User: The target is a carrier domain-containing protein from Cyanophyceae: MTREKIQEKISQILLENLPNAHPEDLSDNIELYSLGLDSLNAVSIVLGLEEIFGFEFEMDEISHERFITMGNITQLIEEKIVKS

The starting nanobody is: QVQLVESGGGLVQPGGSLRLSCAASGIIIPIYLSGWYRQAPGKQRELVARSRISRPASYADSVKGRFTISRDNDKSTVYLQMNSLKPEDTAVYYCNILYFVDSGQFFKGSWGQGTQVTVSS

Predicted complex (target, then binder):
């Protein structure tokens, strides 16, 4: 799966769950907290990513620094796909 | 980070039961993933039971049907009910969680000391 396709899927999940997210804002450097991230939508985003990519994160595979920016999430997904 | 404290271990005969408790800090937090692990002398820590939000719990094959993971939402406490205990279940048992804070960041808890379970006749 190409990085571009990965980011299209990530963008879909972010747009569905972040109240201030718009397609034109989603770049590698955008910080999710500026788009209205909170504890509830963060759970929904993680669950959505697992569903759309077809895997489940393990305890040691996910950490807060991996969810600061869209670029961070992209790298996390790329690493998970390689492991699975 | 939330500090985990395990309790409820002890010495029990084969076929007996124990209920382990894992207390997180006394605040209500969204817990995405909770897990019970065990480590016998000379072995690596292994996953025993896992509970994930919105999904059925899963178990190691060696404990399936005998162990049950659960949570008390009012106390921020995770449990492991252990039935039909065998000598092979002898180990120090640990818990951990992956949880979210108000900012949407998530953290793994800090490991506790564990609780010893000994199954012998």
């Amino acid at each position: 799966m190409t990085r571009e396709k990965i980011q299209e899927k990530i963008s879909q999940i972010l747009l569905e769950n972040l109240p201030n997210a718009h397609p034109e804002d989603l770049s590698d450097n955008i910080e999710l907290y500026s788009l209205g991230l909170d504890s509830l939508n963060a759970v929904s985003i993680v669950l959505g990513l697992e569903e759309i990519f077809g895997f489940e994160f393990e305890m040691d595979e996910i950490s807060h620094e991996r969810f600061i920016t869209m670029g961070n999430i992209t790298q996390l997904i790329e690493e998970k796909i390689v492991k699975s | 980070q939330v500090q985990l404290v395990e309790s409820g271990g002890g010495l029990v005969q084969p076929g007996g039961s124990l209920r382990l408790s894992c207390a997180a800090s006394g605040i209500i937090i969204p817990i995405y993933l909770s897990g019970w692990y065990r480590q016998a002398p000379g072995k690596q820590r292994e996953l025993v039971a896992r509970s994930r939000i919105s999904r059925p719990a899963s178990y190691a094959d060696s404990v399936k049907g005998r162990f049950t993971i659960s949570r008390d939402n009012d106390k921020s406490t995770v449990y492991l009910q252990m039935n039909s205990l065998k000598p092979e279940d002898t180990a120090v048992y640990y818990c951990n969680i992956l949880y979210f804070v108000d900012s949407g960041q998530f953290f793994k808890g800090s490991w506790g000391q564990g609780t010893q379970v000994t199954v012998s006749s």

Where do they meet?

Expert: Numbering each chain sequentially, the nanobody's CDR loops cover a hydrophobic target patch including Val43, Val46, Leu47, Met59 and Ile62. Binder arginines pair with target glutamates beside it. All structures and binding changes here are computed, with no measurement to confirm them.

User: The first trial is Arg52Tyr in CDR2. The arginine forms salt bridges with target Glu50 and Glu56 and hydrogen-bonds to Phe57's backbone. What happens?

Expert: Predicted affinity is about unchanged, so the start stays. Tyrosine packs against and hydrogen-bonds to target Glu56, while binder Arg55 gains contacts that may offset the lost bridges.

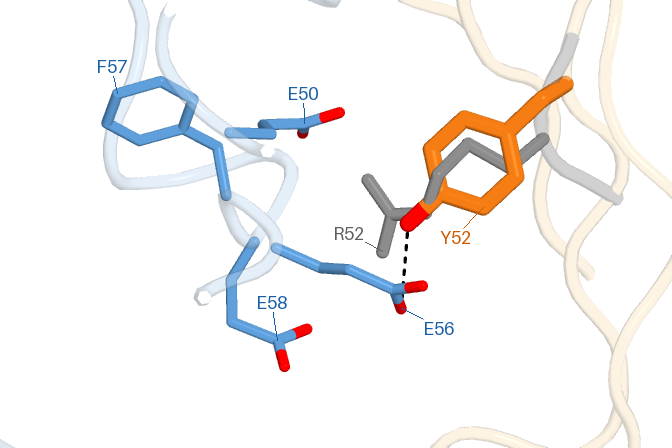
Arg52Tyr near target Glu50, Glu56 and Phe57, with the old side chain gray, the new one orange and target residues blue. Throughout, dashed lines are the polar contacts of just the one model drawn; the text goes by what most predictions agree on, which may be fewer bonds.

User: What about Asn96Phe in CDR3, where asparagine grazes target Met59?

Expert: It scores below the start, with no reliable binding mode. The ring may not fit there.

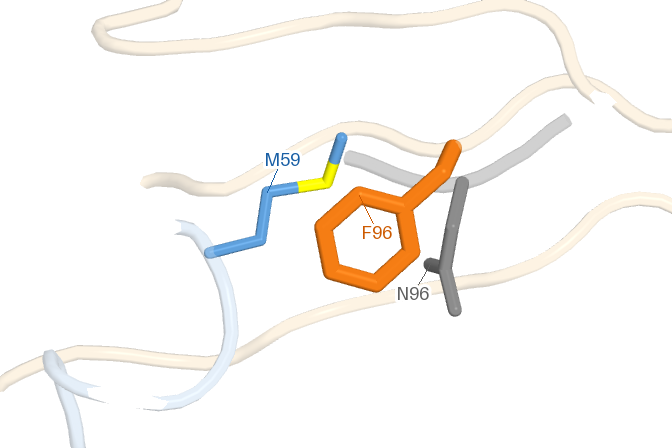
Asn96Phe beside target Met59.

User: And Gly104Phe/Phe107Arg in CDR3? The glycine brushes target Leu37, Asp38, Ser39 and Ala42; the phenylalanine rests on His64.

Expert: Predicted affinity is lower, and the placement is uncertain. Either stiffening the loop or trading a ring for a charge could be responsible.

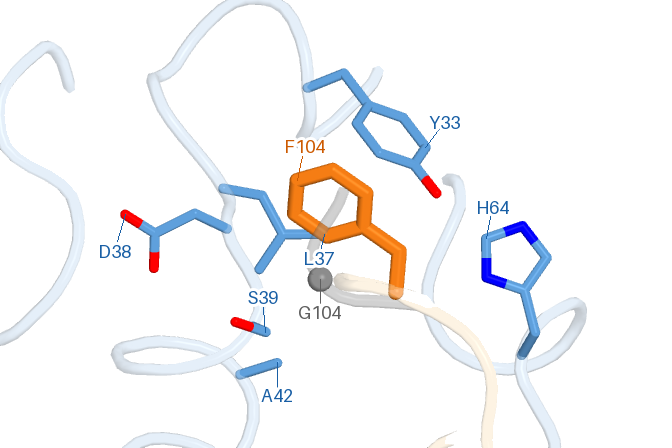
Gly104Phe near target Leu37, Asp38, Ser39 and Ala42.

User: Tyr32Lys/Gly104His pairs that same glycine with CDR1's Tyr32, which packs against target Val46 and hydrogen-bonds to Glu50. How does it fare?

Expert: It scores below the start, without a dependable pose. Both variants replacing Gly104 fall, though neither isolates it.

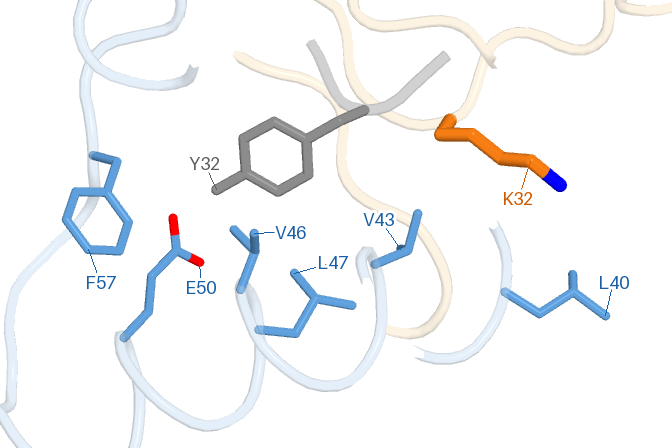
Tyr32Lys near target Val46 and Glu50.

User: Next is Ile53Arg/Ser103Arg. The CDR2 isoleucine lies against target Val43 and Leu47; the CDR3 serine hardly reaches Leu37 and Asp38.

Expert: Predicted affinity is lower, and no clear pose emerges. A charge against hydrophobic side chains is a plausible cost, but either arginine could matter.

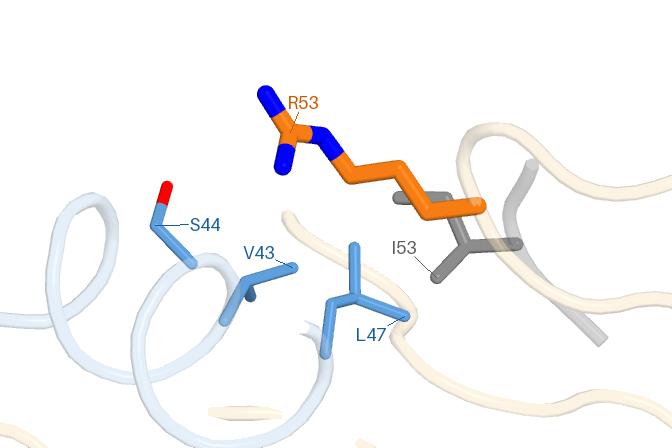
Ile53Arg near target Val43 and Leu47.

User: What does Leu98Phe do in CDR3, where leucine packs against target Ile62?

Expert: It scores level with the start, which stays. The ring keeps that contact. Binder Pro30 gains packing on target Ser39, while binder Phe106 loses its backbone hydrogen bond to His64, perhaps an even trade.

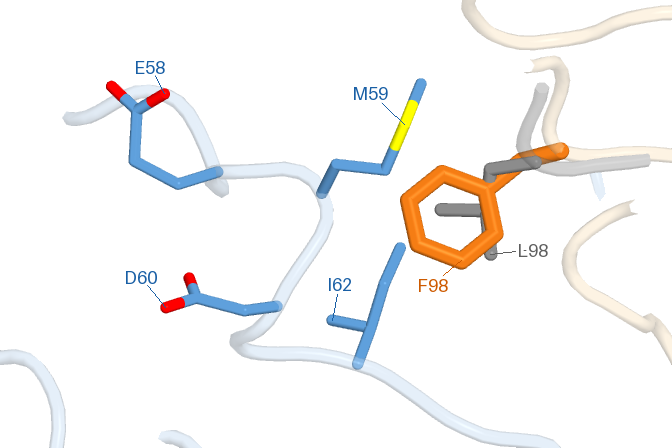
Leu98Phe near target Met59 and Ile62.

User: And Tyr32Ile/Phe106Ile? Tyr32 contacts target Val46 and Glu50; CDR3's Phe106 covers target Ile62, Ser63 and Phe67 and bonds to His64 through its backbone.

Expert: The pair scores below the start and cannot be placed reliably. Two smaller side chains may leave the patch poorly covered.

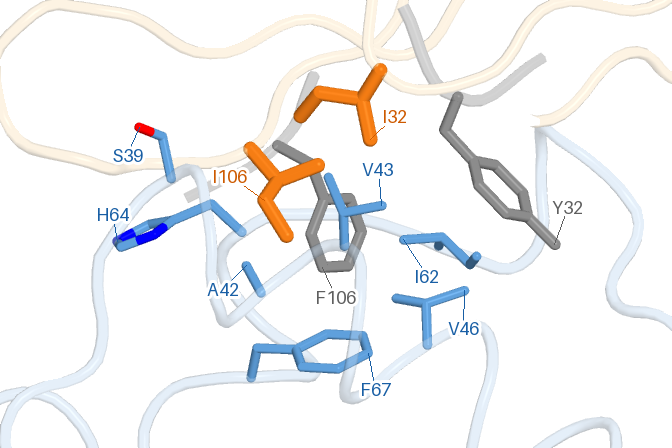
Tyr32Ile/Phe106Ile near target Val46, Ile62 and Phe67.

User: What about Leu98Val, at the leucine touching target Ile62?

Expert: Predicted affinity is higher, making this the best design so far. Valine contacts both target Met59 and Ile62, and binder Tyr32 gains Val43 and Ile62, though binder Phe106 leaves Phe67. Phenylalanine is tolerated here, but compact valine may let its neighbors settle closer.

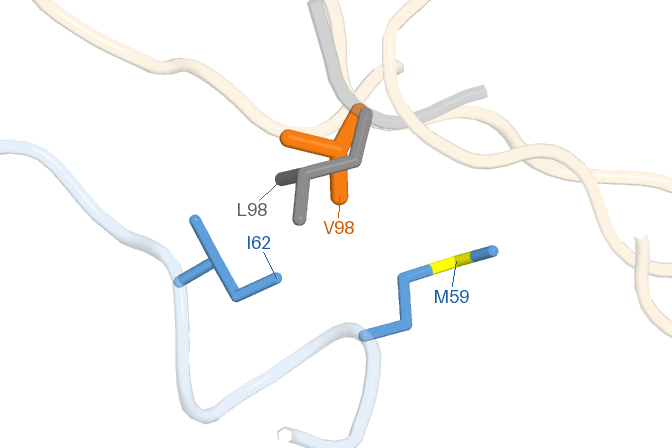
Leu98Val beside target Met59 and Ile62.

User: On that design comes Gln105His in CDR3. The glutamine packs against and hydrogen-bonds to target His64.

Expert: It scores below the best design so far, with no trustworthy pose. The less flexible histidine may be unable to reproduce that bond.

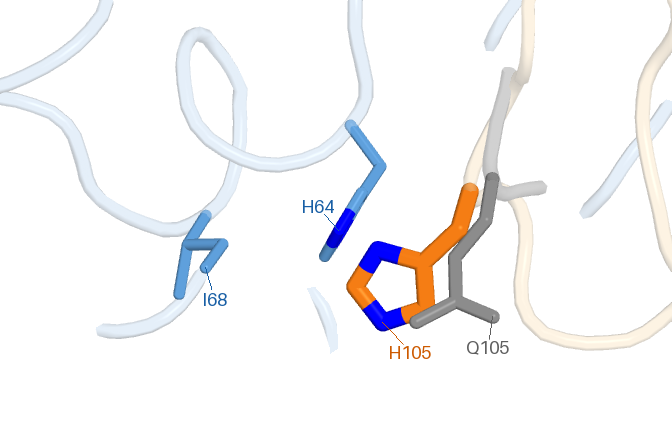
Gln105His near target His64 and Ile68.

User: And Ile31Asn/Gln105His? CDR1's Ile31 has no steady target contact, and Gln105 still touches target His64.

Expert: Predicted affinity is much higher, and both changes carry forward. The pose shifts: Asn31 hydrogen-bonds to target Leu40's backbone, and His105 packs against target Tyr33. Binder Leu33 takes over target Val43 and Leu47 from binder Tyr32, and binder Arg50 pairs with target Glu50. Since Gln105His alone scores lower, Asn31 appears to enable this arrangement, by itself or with the histidine.

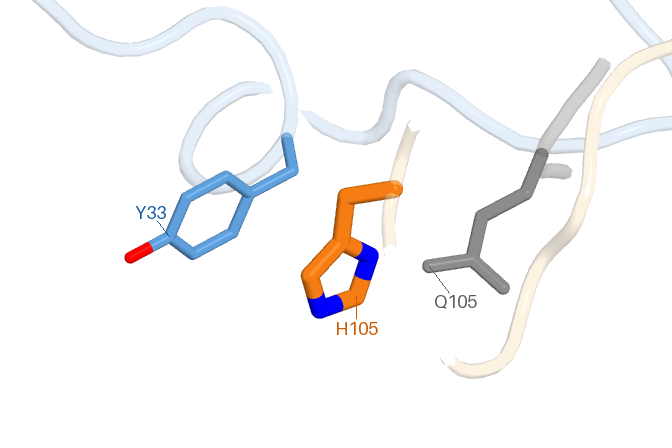
Gln105His beside target Tyr33, with the old binder laid onto the new pose.

User: Next is Ile29Asn/Phe100Tyr. The CDR1 isoleucine touches target Ser39; the CDR3 phenylalanine lies across Leu37, Asp38, Ser39 and Ala42.

Expert: This scores above the best design so far and replaces it. Asn29 hydrogen-bonds to target Ser39 and packs against Leu40, while Tyr100 keeps the ring's contacts. Binder Asn31 loses its backbone bond. Polar groups may suit this partly polar loop, but neither change is tested alone.

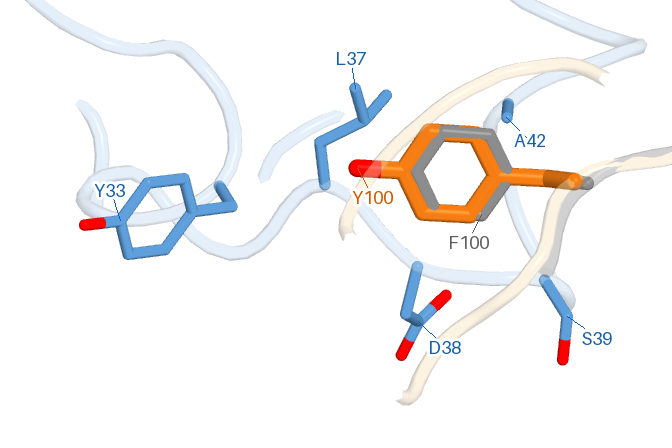
Phe100Tyr near target Leu37, Asp38, Ser39 and Ala42.

User: What about Arg55Ser in CDR2? The arginine lies against target Leu47 and forms a salt bridge with Glu51.

Expert: Predicted affinity is about the same, so arginine stays. Serine makes no lasting contact, suggesting the bridge adds little, as is common for exposed ion pairs.

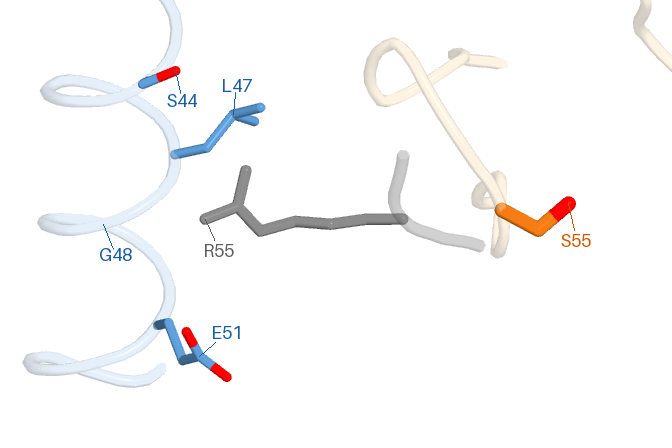
Arg55Ser near target Leu47 and Glu51.

User: And Arg52Ala? In the current pose, that arginine only packs against target Leu47.

Expert: It scores above the best design so far and is kept. Alanine still touches target Leu47, although several other binder contacts disappear. The contacts don't explain the gain; shedding a long, charged side chain with no salt bridge may help.

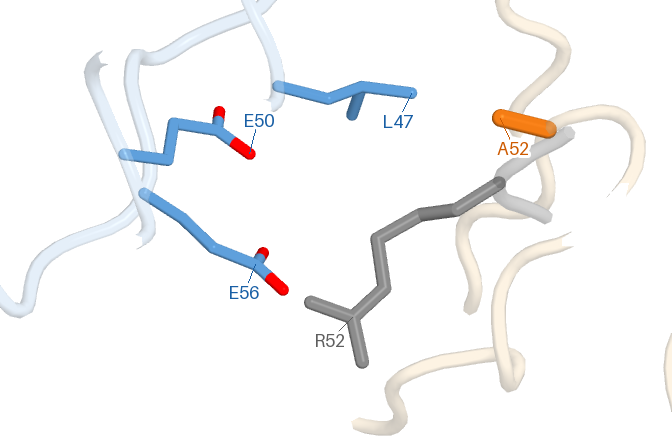
Arg52Ala near target Leu47, Glu50 and Glu56.

User: What of Phe107Ile? The ring now sits against target Ala42, Val46, Ile62 and Phe67.

Expert: Predicted affinity is far lower. Isoleucine holds no steady contact, the pose shifts, and binder Arg50 loses its bridge to target Glu56. The broad ring probably anchors CDR3 in a way isoleucine cannot.

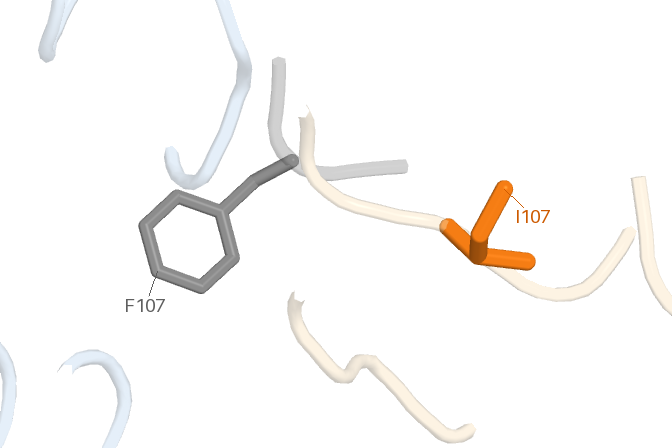
Phe107Ile, with the old binder laid onto the new pose and no target residue close enough to draw.

User: And Arg50Ile/Arg55Leu in CDR2? Arg50 bridges target Glu50 and Glu56 and packs against Met59; Arg55 touches target Leu47.

Expert: It scores far below the best design so far, with no convincing pose. Since position 55 tolerates serine, losing Arg50's bridges is the likelier cause, though leucine could contribute.

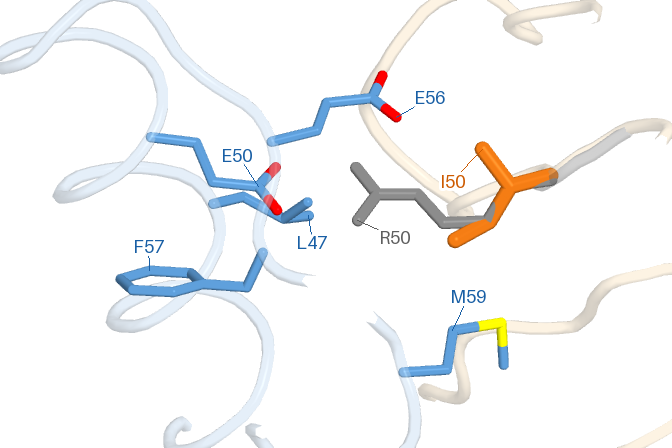
Arg50Ile near target Glu50, Glu56 and Met59, with the variant laid onto the earlier design's pose.

User: What about Leu33Ile/Phe106Gly? The CDR1 leucine packs against target Val43, and the phenylalanine now only skims Ile68.

Expert: Predicted affinity is higher, and both changes are kept. Ile33 reaches target Val43 and Met59, while Gly106 grazes His64. Binder His105 leaves target Tyr33 and bonds to His64 through its backbone, and binder Phe107 adds Ser63. Better packing, a freer loop or both could explain it.

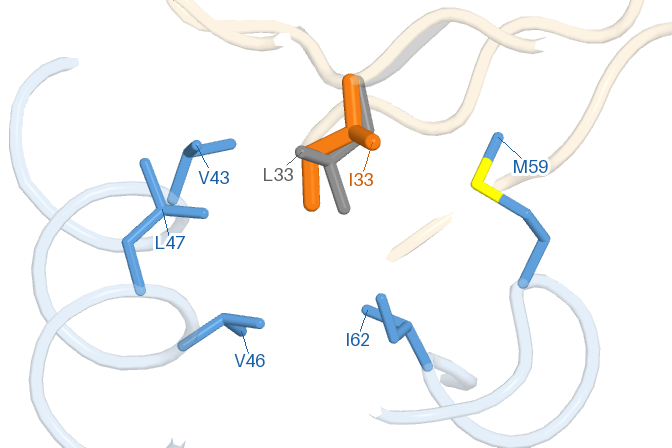
Leu33Ile near target Val43 and Met59.

User: Which design is best overall?

Expert: That one, which scores far above the start and has a confidently modelled interface: QVQLVESGGGLVQPGGSLRLSCAASGIINPNYISGWYRQAPGKQRELVARSAISRPASYADSVKGRFTISRDNDKSTVYLQMNSLKPEDTAVYYCNIVYYVDSGHGFKGSWGQGTQVTVSS

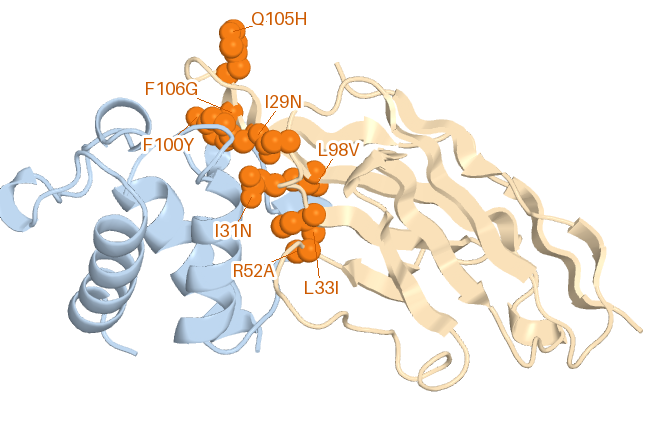
The final complex, with the target pale blue, the binder pale orange and side chains that differ from the start as orange spheres.

User: What does this target want from a binder?

Expert: The predictions favor hydrophobic cover at the center: an aromatic ring at binder position 107 against target Ala42, Val46, Ile62 and Phe67, with compact, branched Val98 and Ile33 over target Met59, Ile62 and Val43. Small Ala52 suits target Leu47.

At the edges, they favor binder Arg50 between target Glu50 and Glu56, and binder Asn29, Asn31 and Tyr100 along the target loop from Leu37 to Leu40. Several of these arrive in pairs, so their separate contributions are uncertain.

They argue against replacing Phe107 with isoleucine, adding bulk at binder position 96 and, less certainly, removing Arg50 or Gly104. Salt bridges are not all equal, as binder Arg55's appears dispensable. Context matters too: His105 lowers predicted affinity alone but belongs to a large gain alongside Asn31.